# Reading a nanobody's interface with a thioredoxin

The surface this nanobody covers combines a strand region with a helical stretch near the target's C-terminus, mixing hydrophobic and charged side chains. The target is a thiol-disulfide isomerase-like thioredoxin from Paenibacillus, possibly just one domain of it. Every structure and binding verdict here comes from computation, not measurement.

Target sequence: MSVVELTSIEEIDSFIEINPLSMLYVSQEDCNVCHAIYPKLKTMLKLYPKLALARVNASQVEEITGRFLIFSVPTILIFLDGREYLREGRFVQFEQLKKQLQLLSDEV

Starting nanobody: QVQLVESGGGLVRTGGSLRLSCAASGSGYTIRLAKWYRQAPGLQREWIATISRRGKAVYASSVEGRFTGSRENEETVYLYLNNLEPEDTAVYYCEVFLAGDRPSYWGQGTQVTVSS

Modelled complex:
Amino acid sequence: MSVVELTSIEEIDSFIEINPLSMLYVSQEDCNVCHAIYPKLKTMLKLYPKLALARVNASQVEEITGRFLIFSVPTILIFLDGREYLREGRFVQFEQLKKQLQLLSDEV
Amino acid sequence: QVQLVESGGGLVRTGGSLRLSCAASGSGYTIRLAKWYRQAPGLQREWIATISRRGKAVYASSVEGRFTGSRENEETVYLYLNNLEPEDTAVYYCEVFLAGDRPSYWGQGTQVTVSS
Repeated sequence: MSVVELTSIEEIDSFIEINPLSMLYVSQEDCNVCHAIYPKLKTMLKLYPKLALARVNASQVEEITGRFLIFSVPTILIFLDGREYLREGRFVQFEQLKKQLQLLSDEV
Repeated sequence: QVQLVESGGGLVRTGGSLRLSCAASGSGYTIRLAKWYRQAPGLQREWIATISRRGKAVYASSVEGRFTGSRENEETVYLYLNNLEPEDTAVYYCEVFLAGDRPSYWGQGTQVTVSS
């Protein structure tokens, strides 16, 4: 499974608009927690084939802070039909996330 | 012009029940999905339930088995609170996602108080 890397606000906005159910994983290279969490997310997301996943490097796309009010990494954003449905920080509640992704998959 | 109204809160004894409702005012609006949250004094707002367009619901572990979400129609969603405990005391909020290309809408909240 290839992972989409988004490198501009325009790409991010287009990704959210095109995909009915999507996740942005916002990270940066000097983030050990980001590196630990991402493999768990990738594995979990195999259960939800309707969800599109993309990565964003916050150091490369500095405008993301203002666009989505992101002040720390990692940040996980889930969008439903272009609208932010939920966000999680470094302490991801995987059980709750799975419950919500199961329900959202029926909406798309 | 869309106004979201929560209602049904109140004072209830431990073990009691309440029905909260969340309605979108303004004719023709369809609630695609509704989320319920609560915020106890001094605590962060907590997600507790999501009810889908088709009436399916998922719940946070803290309320699963006691709370039930349902839809009355395209414009109104309910949250049934059963076997209430003092720890359920909070302001309850709904956030709705309407059909079409619109932002989500939040209500002003409804107070639930559970006495021992």

Numbering runs sequentially along each chain rather than by an antibody scheme. All changes are to the binder, whose variable loops are CDR1, CDR2 and CDR3. Each variant is built on and compared with the reference, the best design so far.

## Isoleucine in place of Ser52, serine in place of Lys56, aspartate in place of Ser104

In CDR2, Ser52 rests against the target's Leu103 and Glu107, and Lys56 forms a salt bridge with its Asp106. Ser104 in CDR3 grazes the target's Arg83. Keep or toss, binding-wise?

Result: Keep; predicted binding improves, and this becomes the reference. Ile52 retains serine's partners, Ser56 hydrogen-bonds to the target's Glu107, and Asp104 brushes its Glu84. The binder's Arg53 gains a salt bridge to Glu107, and its Val58 reaches the target's Gln100. Isoleucine may cover the target's leucine better, but no change can be credited alone.

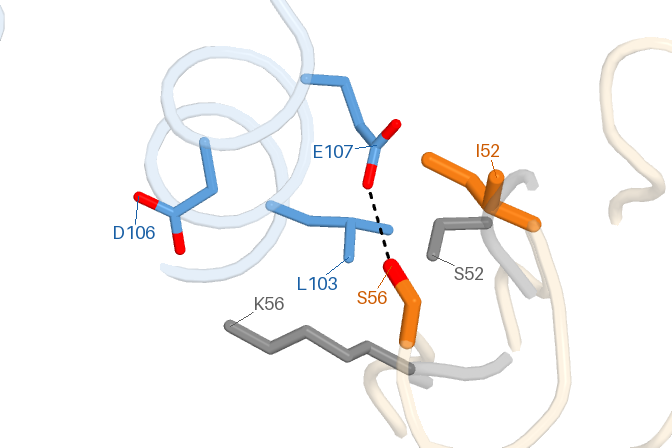
Isoleucine in place of Ser52 and serine in place of Lys56 near Leu103, Asp106 and Glu107, with old side chains gray, new ones orange and target residues blue. These views use one predicted model apiece and draw its polar contacts as dashes; the description keeps to bonds found in a majority of the models.

## Tyrosine in place of Arg53, aspartate in place of Pro103

Arg53 in CDR2 pairs with the target's Glu107, while Pro103 in CDR3 just reaches its Arg83. Are these changes likely to hurt the interaction?

Result: Yes, they are predicted to hurt badly, and the binder has no reliable placement. Losing a positive charge beside glutamate, or proline's loop stiffness, could be responsible.

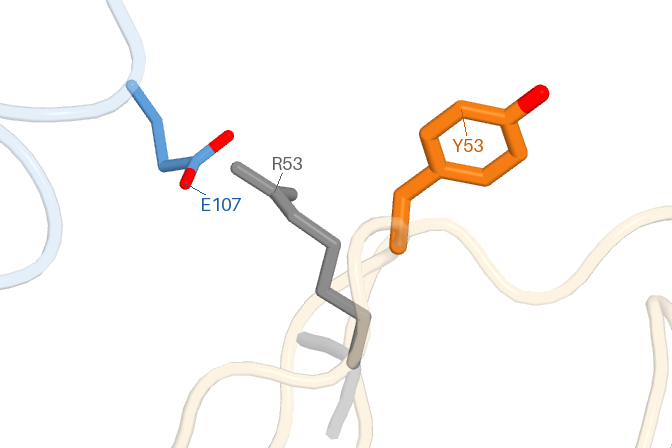
Tyrosine in place of Arg53, laid onto the earlier pose, with the target's Glu107.

## Valine in place of Thr50, proline in place of Phe97, arginine in place of Asp104

Thr50 in CDR2 hydrogen-bonds to the target's Tyr85 and lies against both it and Leu103. In CDR3, Phe97 leans on the target's Arg83 and Asp104 skims its Glu84. Does binding get worse or better?

Result: Much worse, by prediction, with no dependable pose. Valine lacks threonine's hydroxyl, proline removes an aromatic ring and arginine reverses a charge; any could contribute.

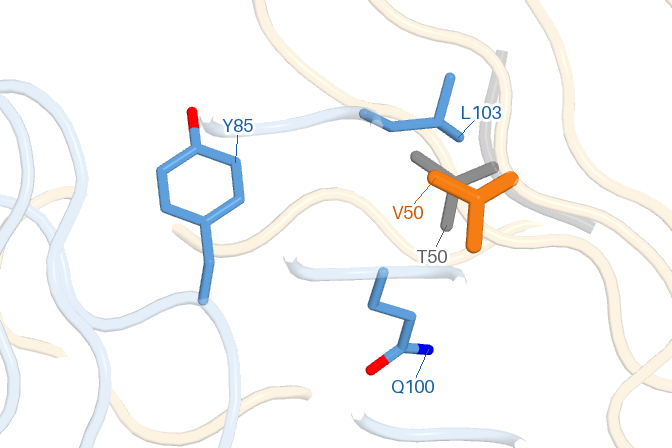
Valine in place of Thr50, with the target's Tyr85, Gln100 and Leu103.

## Proline in place of Gly100

The backbone of Gly100 in CDR3 hydrogen-bonds to the target's Arg83. What do you predict for target engagement?

Result: Probably weaker engagement. Pro100 makes no lasting contact. The binder's Arg32 gains the target's Glu107, but Val58 loses the target's Gln100 and Tyr59 its bond to the target's Lys99. Proline, rigid and lacking an amide hydrogen, may disturb a turn that glycine permits.

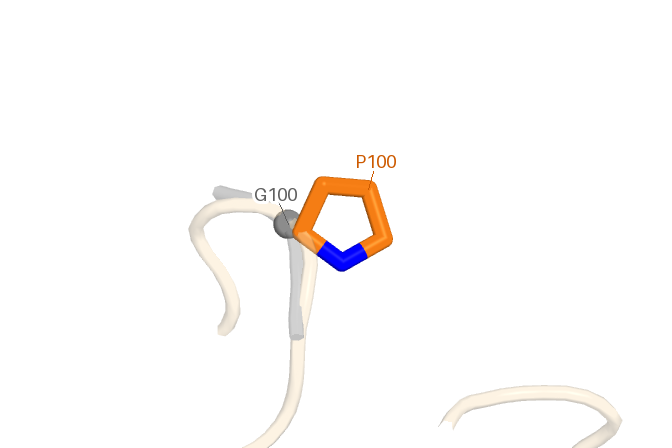
Proline in place of Gly100, with the old binder laid onto the new pose and no target residue close enough to draw.

## Serine in place of Ala57, tyrosine in place of Leu98

Ala57 in CDR2 hardly meets the target's Leu103. Leu98 in CDR3 makes a backbone hydrogen bond to the target's Arg83. Keep or toss?

Result: Toss; predicted binding worsens sharply, and the pose is uncertain. Tyrosine could in principle keep a backbone bond, so the contacts leave this loss unexplained.

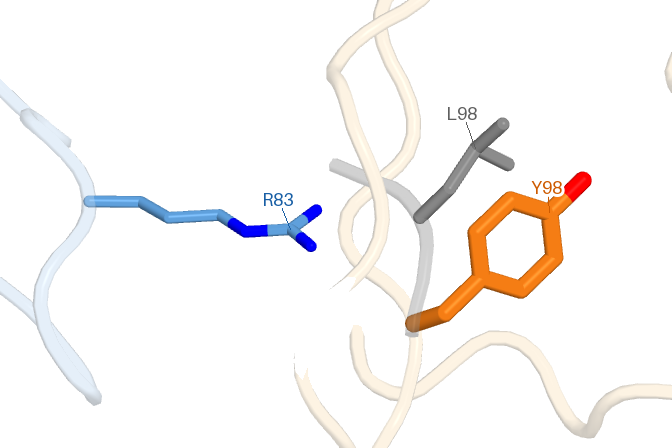
Tyrosine in place of Leu98, with the target's Arg83.

## Leucine in place of Lys35

Lys35 in CDR1 lies against the target's Tyr85 and hydrogen-bonds to its backbone. Is leucine likely to hurt the interaction?

Result: Yes, severely, in the model. Leu35 still touches Tyr85, but the hydrogen bond is gone. Neighbors rearrange: the binder's Leu33 leaves Tyr85, and Arg32 leaves the target's Leu80 and takes over Glu107 from Arg53. Lysine's amine appears to anchor the binder to the strand, which a hydrocarbon cannot do.

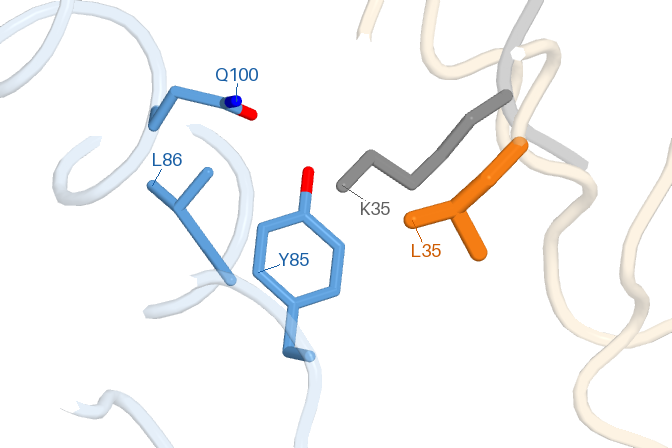
Leucine in place of Lys35, with the target's Tyr85, Leu86 and Gln100.

## Asparagine in place of Arg53

Here the CDR2 arginine that pairs with the target's Glu107 changes alone. Does binding get worse or better?

Result: Far worse, most likely. Asn53 holds no steady contact, and the binder's Val58 loses the target's Gln100. Together with the tyrosine variant, this suggests that a long, positive side chain suits this acidic patch.

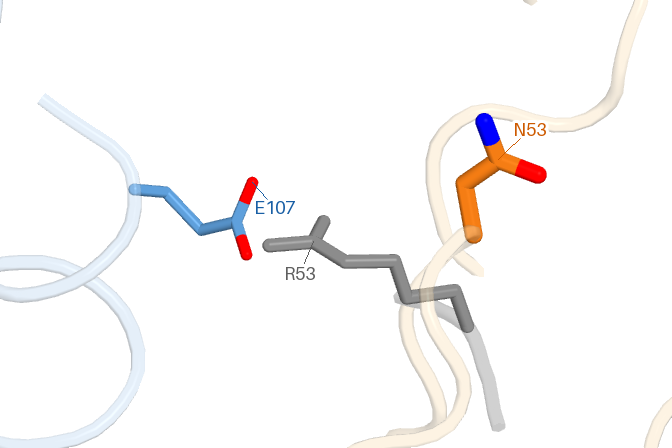
Asparagine in place of Arg53, with the target's Glu107.

## Proline in place of Tyr59, glutamate in place of Asp104

Tyr59 in CDR2 bonds through its backbone to the target's Lys99, and Asp104 in CDR3 grazes its Glu84. What happens to engagement?

Result: Probably much weaker engagement, with no trustworthy pose. Proline may distort the CDR2 backbone, though the longer acid near the target's glutamate could also matter.

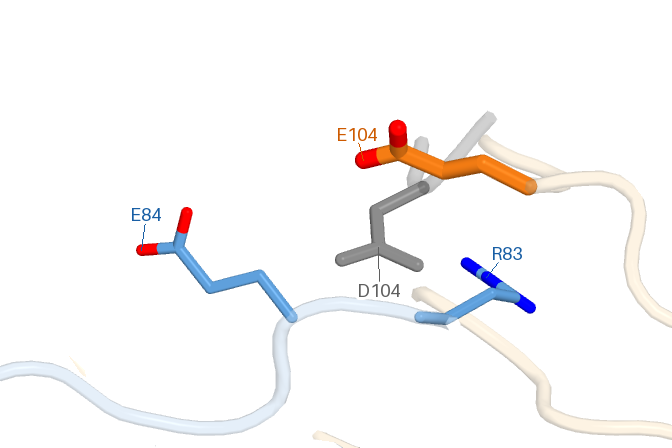
Glutamate in place of Asp104, with the target's Arg83 and Glu84.

## Leucine in place of Tyr59, tyrosines in place of Asp101 and Arg102

Tyr59 has its backbone bond to the target's Lys99. In CDR3, Asp101 has no regular partner, while Arg102's backbone bonds to the target's Arg83. Keep or toss?

Result: Toss; modelled binding falls steeply. Leu59 only brushes the target's Gln96, Tyr102 only brushes its Arg83, and Tyr101 finds no partner. The binder's Arg32 again replaces Arg53 at the target's Glu107. Losing backbone bonds in both loops plausibly loosens the fit.

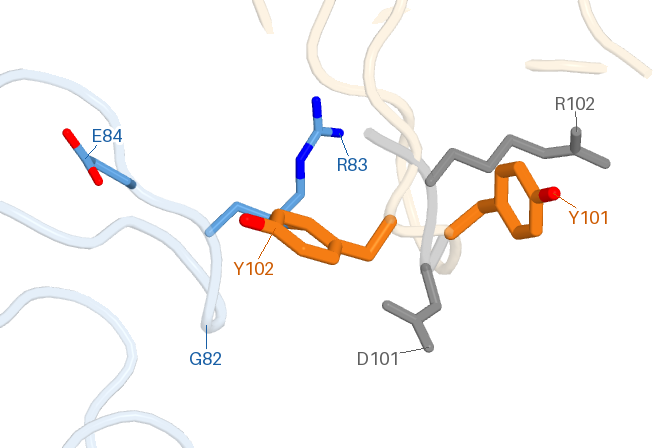
Tyrosines in place of Asp101 and Arg102, with the target's Gly82, Arg83 and Glu84.

## Alanine in place of Tyr59, aspartate in place of Phe97, phenylalanine in place of Leu98

Tyr59 bonds to the target's Lys99, while Phe97 and Leu98 meet its Arg83 through packing and a backbone bond, respectively. Would this hurt the interaction?

Result: Yes, a large loss is predicted, and no convincing pose emerges. Aspartate might seem a natural partner for arginine, but it cannot supply a ring's packing surface. The accompanying changes may share the blame.

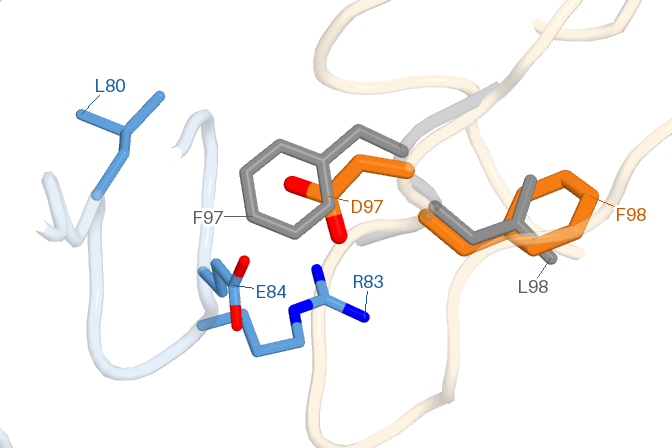
Aspartate in place of Phe97 and phenylalanine in place of Leu98, laid onto the earlier pose, with the target's Leu80, Arg83 and Glu84.

## Leucine in place of Ile52, glutamate in place of Tyr59

In CDR2, Ile52 sits against the target's Leu103 and Glu107, and Tyr59's backbone holds its Lys99. Worse or better?

Result: Much worse, most likely, with the placement unresolved. Leucine branches differently and may fit poorly. Every variant replacing Tyr59 also fares badly, though none changes it alone.

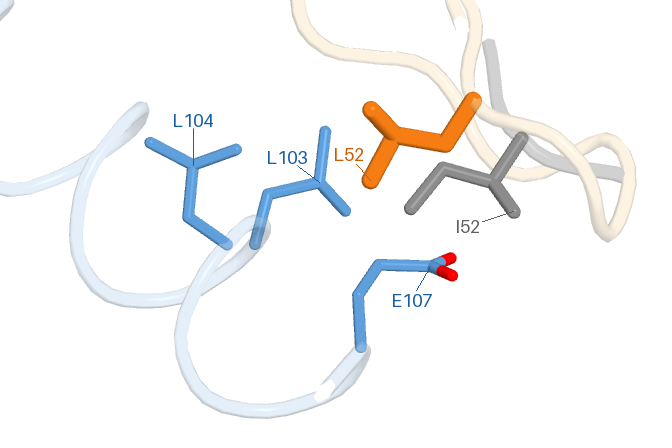
Leucine in place of Ile52, with the target's Leu103, Leu104 and Glu107.

## Proline in place of Ala57, tyrosine in place of Phe97, valine in place of Leu98

Ala57 in CDR2 skims the target's Leu103. In CDR3, Phe97 rests on the target's Arg83 and Leu98's backbone bonds to it. What is the consequence for engagement?

Result: Probably far weaker engagement, and the model cannot settle on a pose. Proline and valine both restrict the backbone and may reshape their loops, so tyrosine cannot be judged separately.

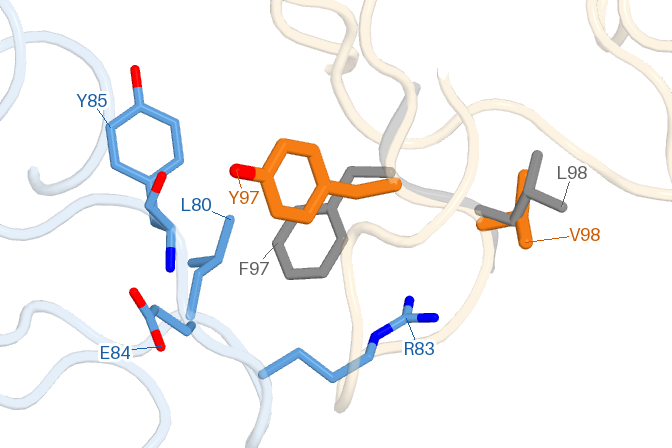
Tyrosine in place of Phe97 and valine in place of Leu98, laid onto the earlier pose, with the target's Leu80, Arg83, Glu84 and Tyr85.

## Tryptophan in place of Phe97

In the reference, this CDR3 ring lies against the target's Arg83. Keep or toss, binding-wise?

Result: Keep; computed binding improves, giving a new reference. Trp97 spreads across the target's Leu80, Arg83, Glu84 and Tyr85. Its broader ring probably covers the strand surface more fully. The binder's Arg54 gains a bond to the backbone of the target's Asp106, and Arg32 takes over Glu107 from Arg53. The gain comes even though Val58 loses the target's Gln100 and Tyr59 its bond to Lys99.

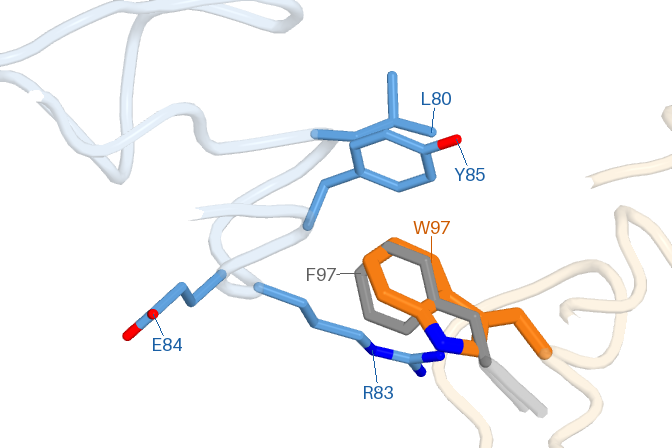
Tryptophan in place of Phe97, with the target's Leu80, Arg83, Glu84 and Tyr85.

## Alanine in place of Val58, glycine in place of Trp97, lysine in place of Arg102

Val58 in CDR2 contacts the target's Lys99 and Leu103. In CDR3, Trp97 covers the target's strand surface and Arg102's backbone bonds to its Arg83. Is this likely to hurt?

Result: Yes, the predicted damage is large, and no credible pose remains. Alanine and glycine strip packing surface from helix and strand at once, a likely cause.

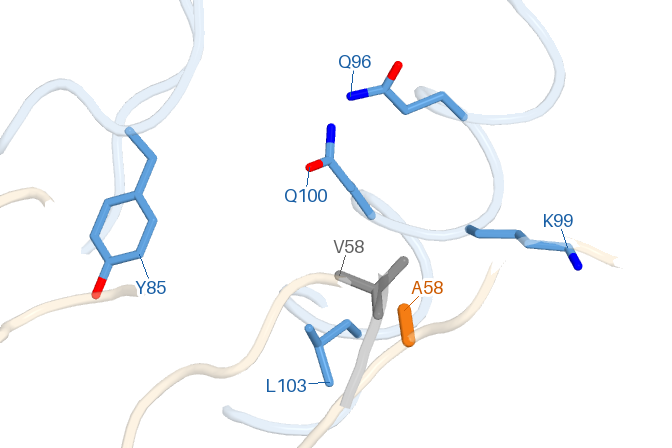
Alanine in place of Val58, with the target's Tyr85, Gln96, Lys99, Gln100 and Leu103.

## Lysine in place of Arg32, valine in place of Ala57

Arg32 in CDR1 touches the target's Leu80 and forms salt bridges with its Asp81 and Glu107. Ala57 in CDR2 grazes the target's Leu103. Does binding get worse or better?

Result: Worse, most likely. Lys32 keeps the Asp81 bridge but merely touches Glu107 and leaves Leu80, while Val57 still only grazes Leu103. Arginine's broad tip may span both acids better, although valine's effect is not separated.

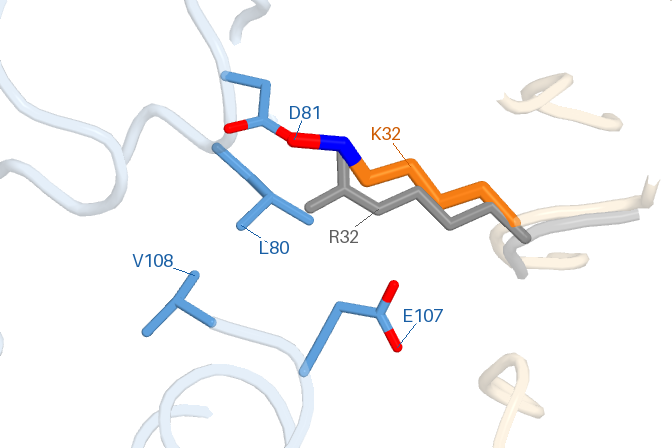
Lysine in place of Arg32, with the target's Leu80, Asp81, Glu107 and Val108.

## Isoleucine in place of Thr50, aspartate in place of Arg54, tyrosine in place of Ser56

All lie in CDR2. Thr50 hydrogen-bonds to the target's Tyr85, Arg54 bonds to the backbone of its Asp106, and Ser56 now just brushes its Leu103. What do you expect for engagement?

Result: Probably much weaker engagement, without a secure pose. A lost hydroxyl, an acid facing an acidic patch and added bulk are all plausible causes.

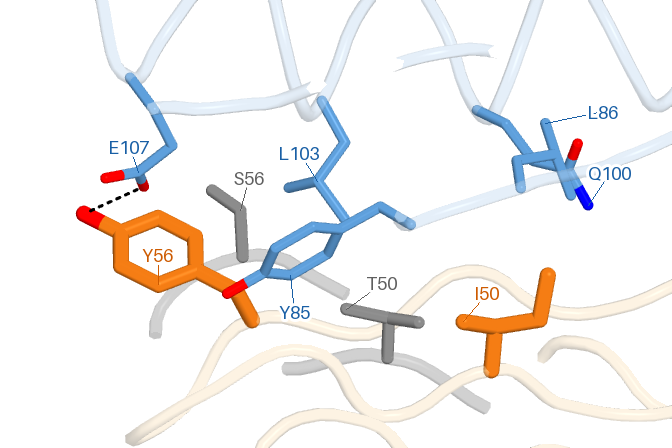
Isoleucine in place of Thr50 and tyrosine in place of Ser56, with the target's Tyr85, Leu86, Gln100, Leu103 and Glu107.

## Aspartate in place of Arg102

Arg102 in CDR3 hydrogen-bonds through its backbone to the target's Arg83. Keep or toss?

Result: Toss; predicted binding worsens. Asp102 makes only glancing contact with Arg83, and no salt bridge forms. The original side chain may help position the backbone, something an opposite charge does not guarantee.

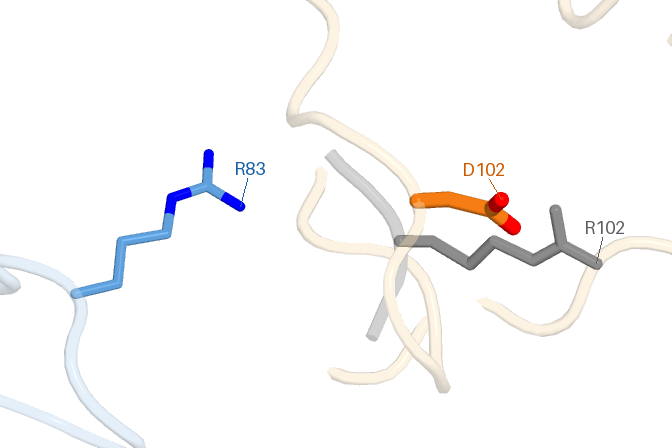
Aspartate in place of Arg102, with the target's Arg83.

## Lysine in place of Arg54, leucine in place of Ala99

Arg54 in CDR2 bonds to the backbone of the target's Asp106, while Ala99 in CDR3 has no steady partner. Are these changes likely to hurt?

Result: No, they are predicted to help, and both are carried forward. Lys54 keeps the bond and the positive charge, and Leu99 still makes no lasting contact. The contacts do not explain the gain.

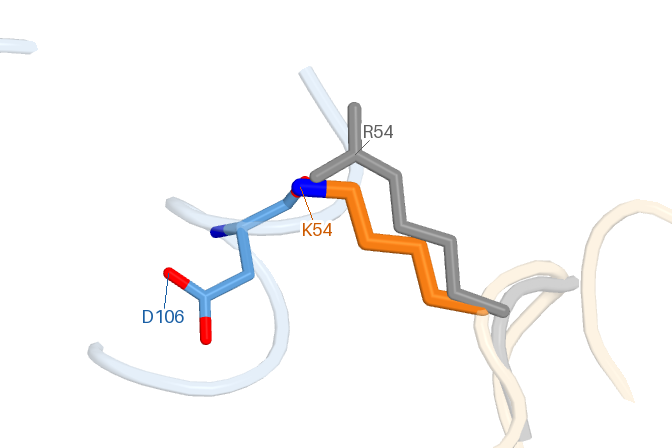
Lysine in place of Arg54, with the target's Asp106.

## The resulting design

This last variant is the best overall, predicted to bind far better than the start, with a confidently modelled interface. It carries Ile52, Lys54, Ser56, Trp97, Leu99 and Asp104.

Final nanobody: QVQLVESGGGLVRTGGSLRLSCAASGSGYTIRLAKWYRQAPGLQREWIATIIRKGSAVYASSVEGRFTGSRENEETVYLYLNNLEPEDTAVYYCEVWLLGDRPDYWGQGTQVTVSS

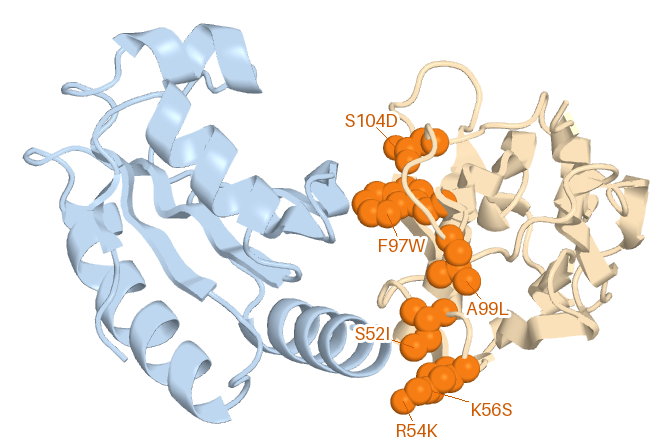
The final complex, with the target pale blue, the binder pale orange and side chains that differ from the start as orange spheres.

## What does this target want from a binder?

On the target's strand surface, the predictions favor a broad aromatic, Trp97, over Leu80 and Arg83 through Tyr85. Hydrogen bonds from the binder's Lys35 and Thr50 hold the target's Tyr85. Its Arg83 takes a backbone bond from Arg102 and, in the final model, a salt bridge from Asp104.

Along the helix, they favor hydrophobic Ile52 and Val58 against the target's Leu103. Framework Trp47 lies on the target's Gln96 and Gln100, and framework Glu64 pairs with its Lys99. The target's acidic Asp81, Asp106 and Glu107 suit positive partners: Arg32, Arg53 and Lys54.

The predictions disfavor leucine in place of Lys35, neutral residues in place of Arg53, proline in place of Gly100 and aspartate in place of Arg102. Replacing Thr50, Tyr59 or Leu98, or shrinking Trp97, also looks risky, though that evidence comes only from combined changes.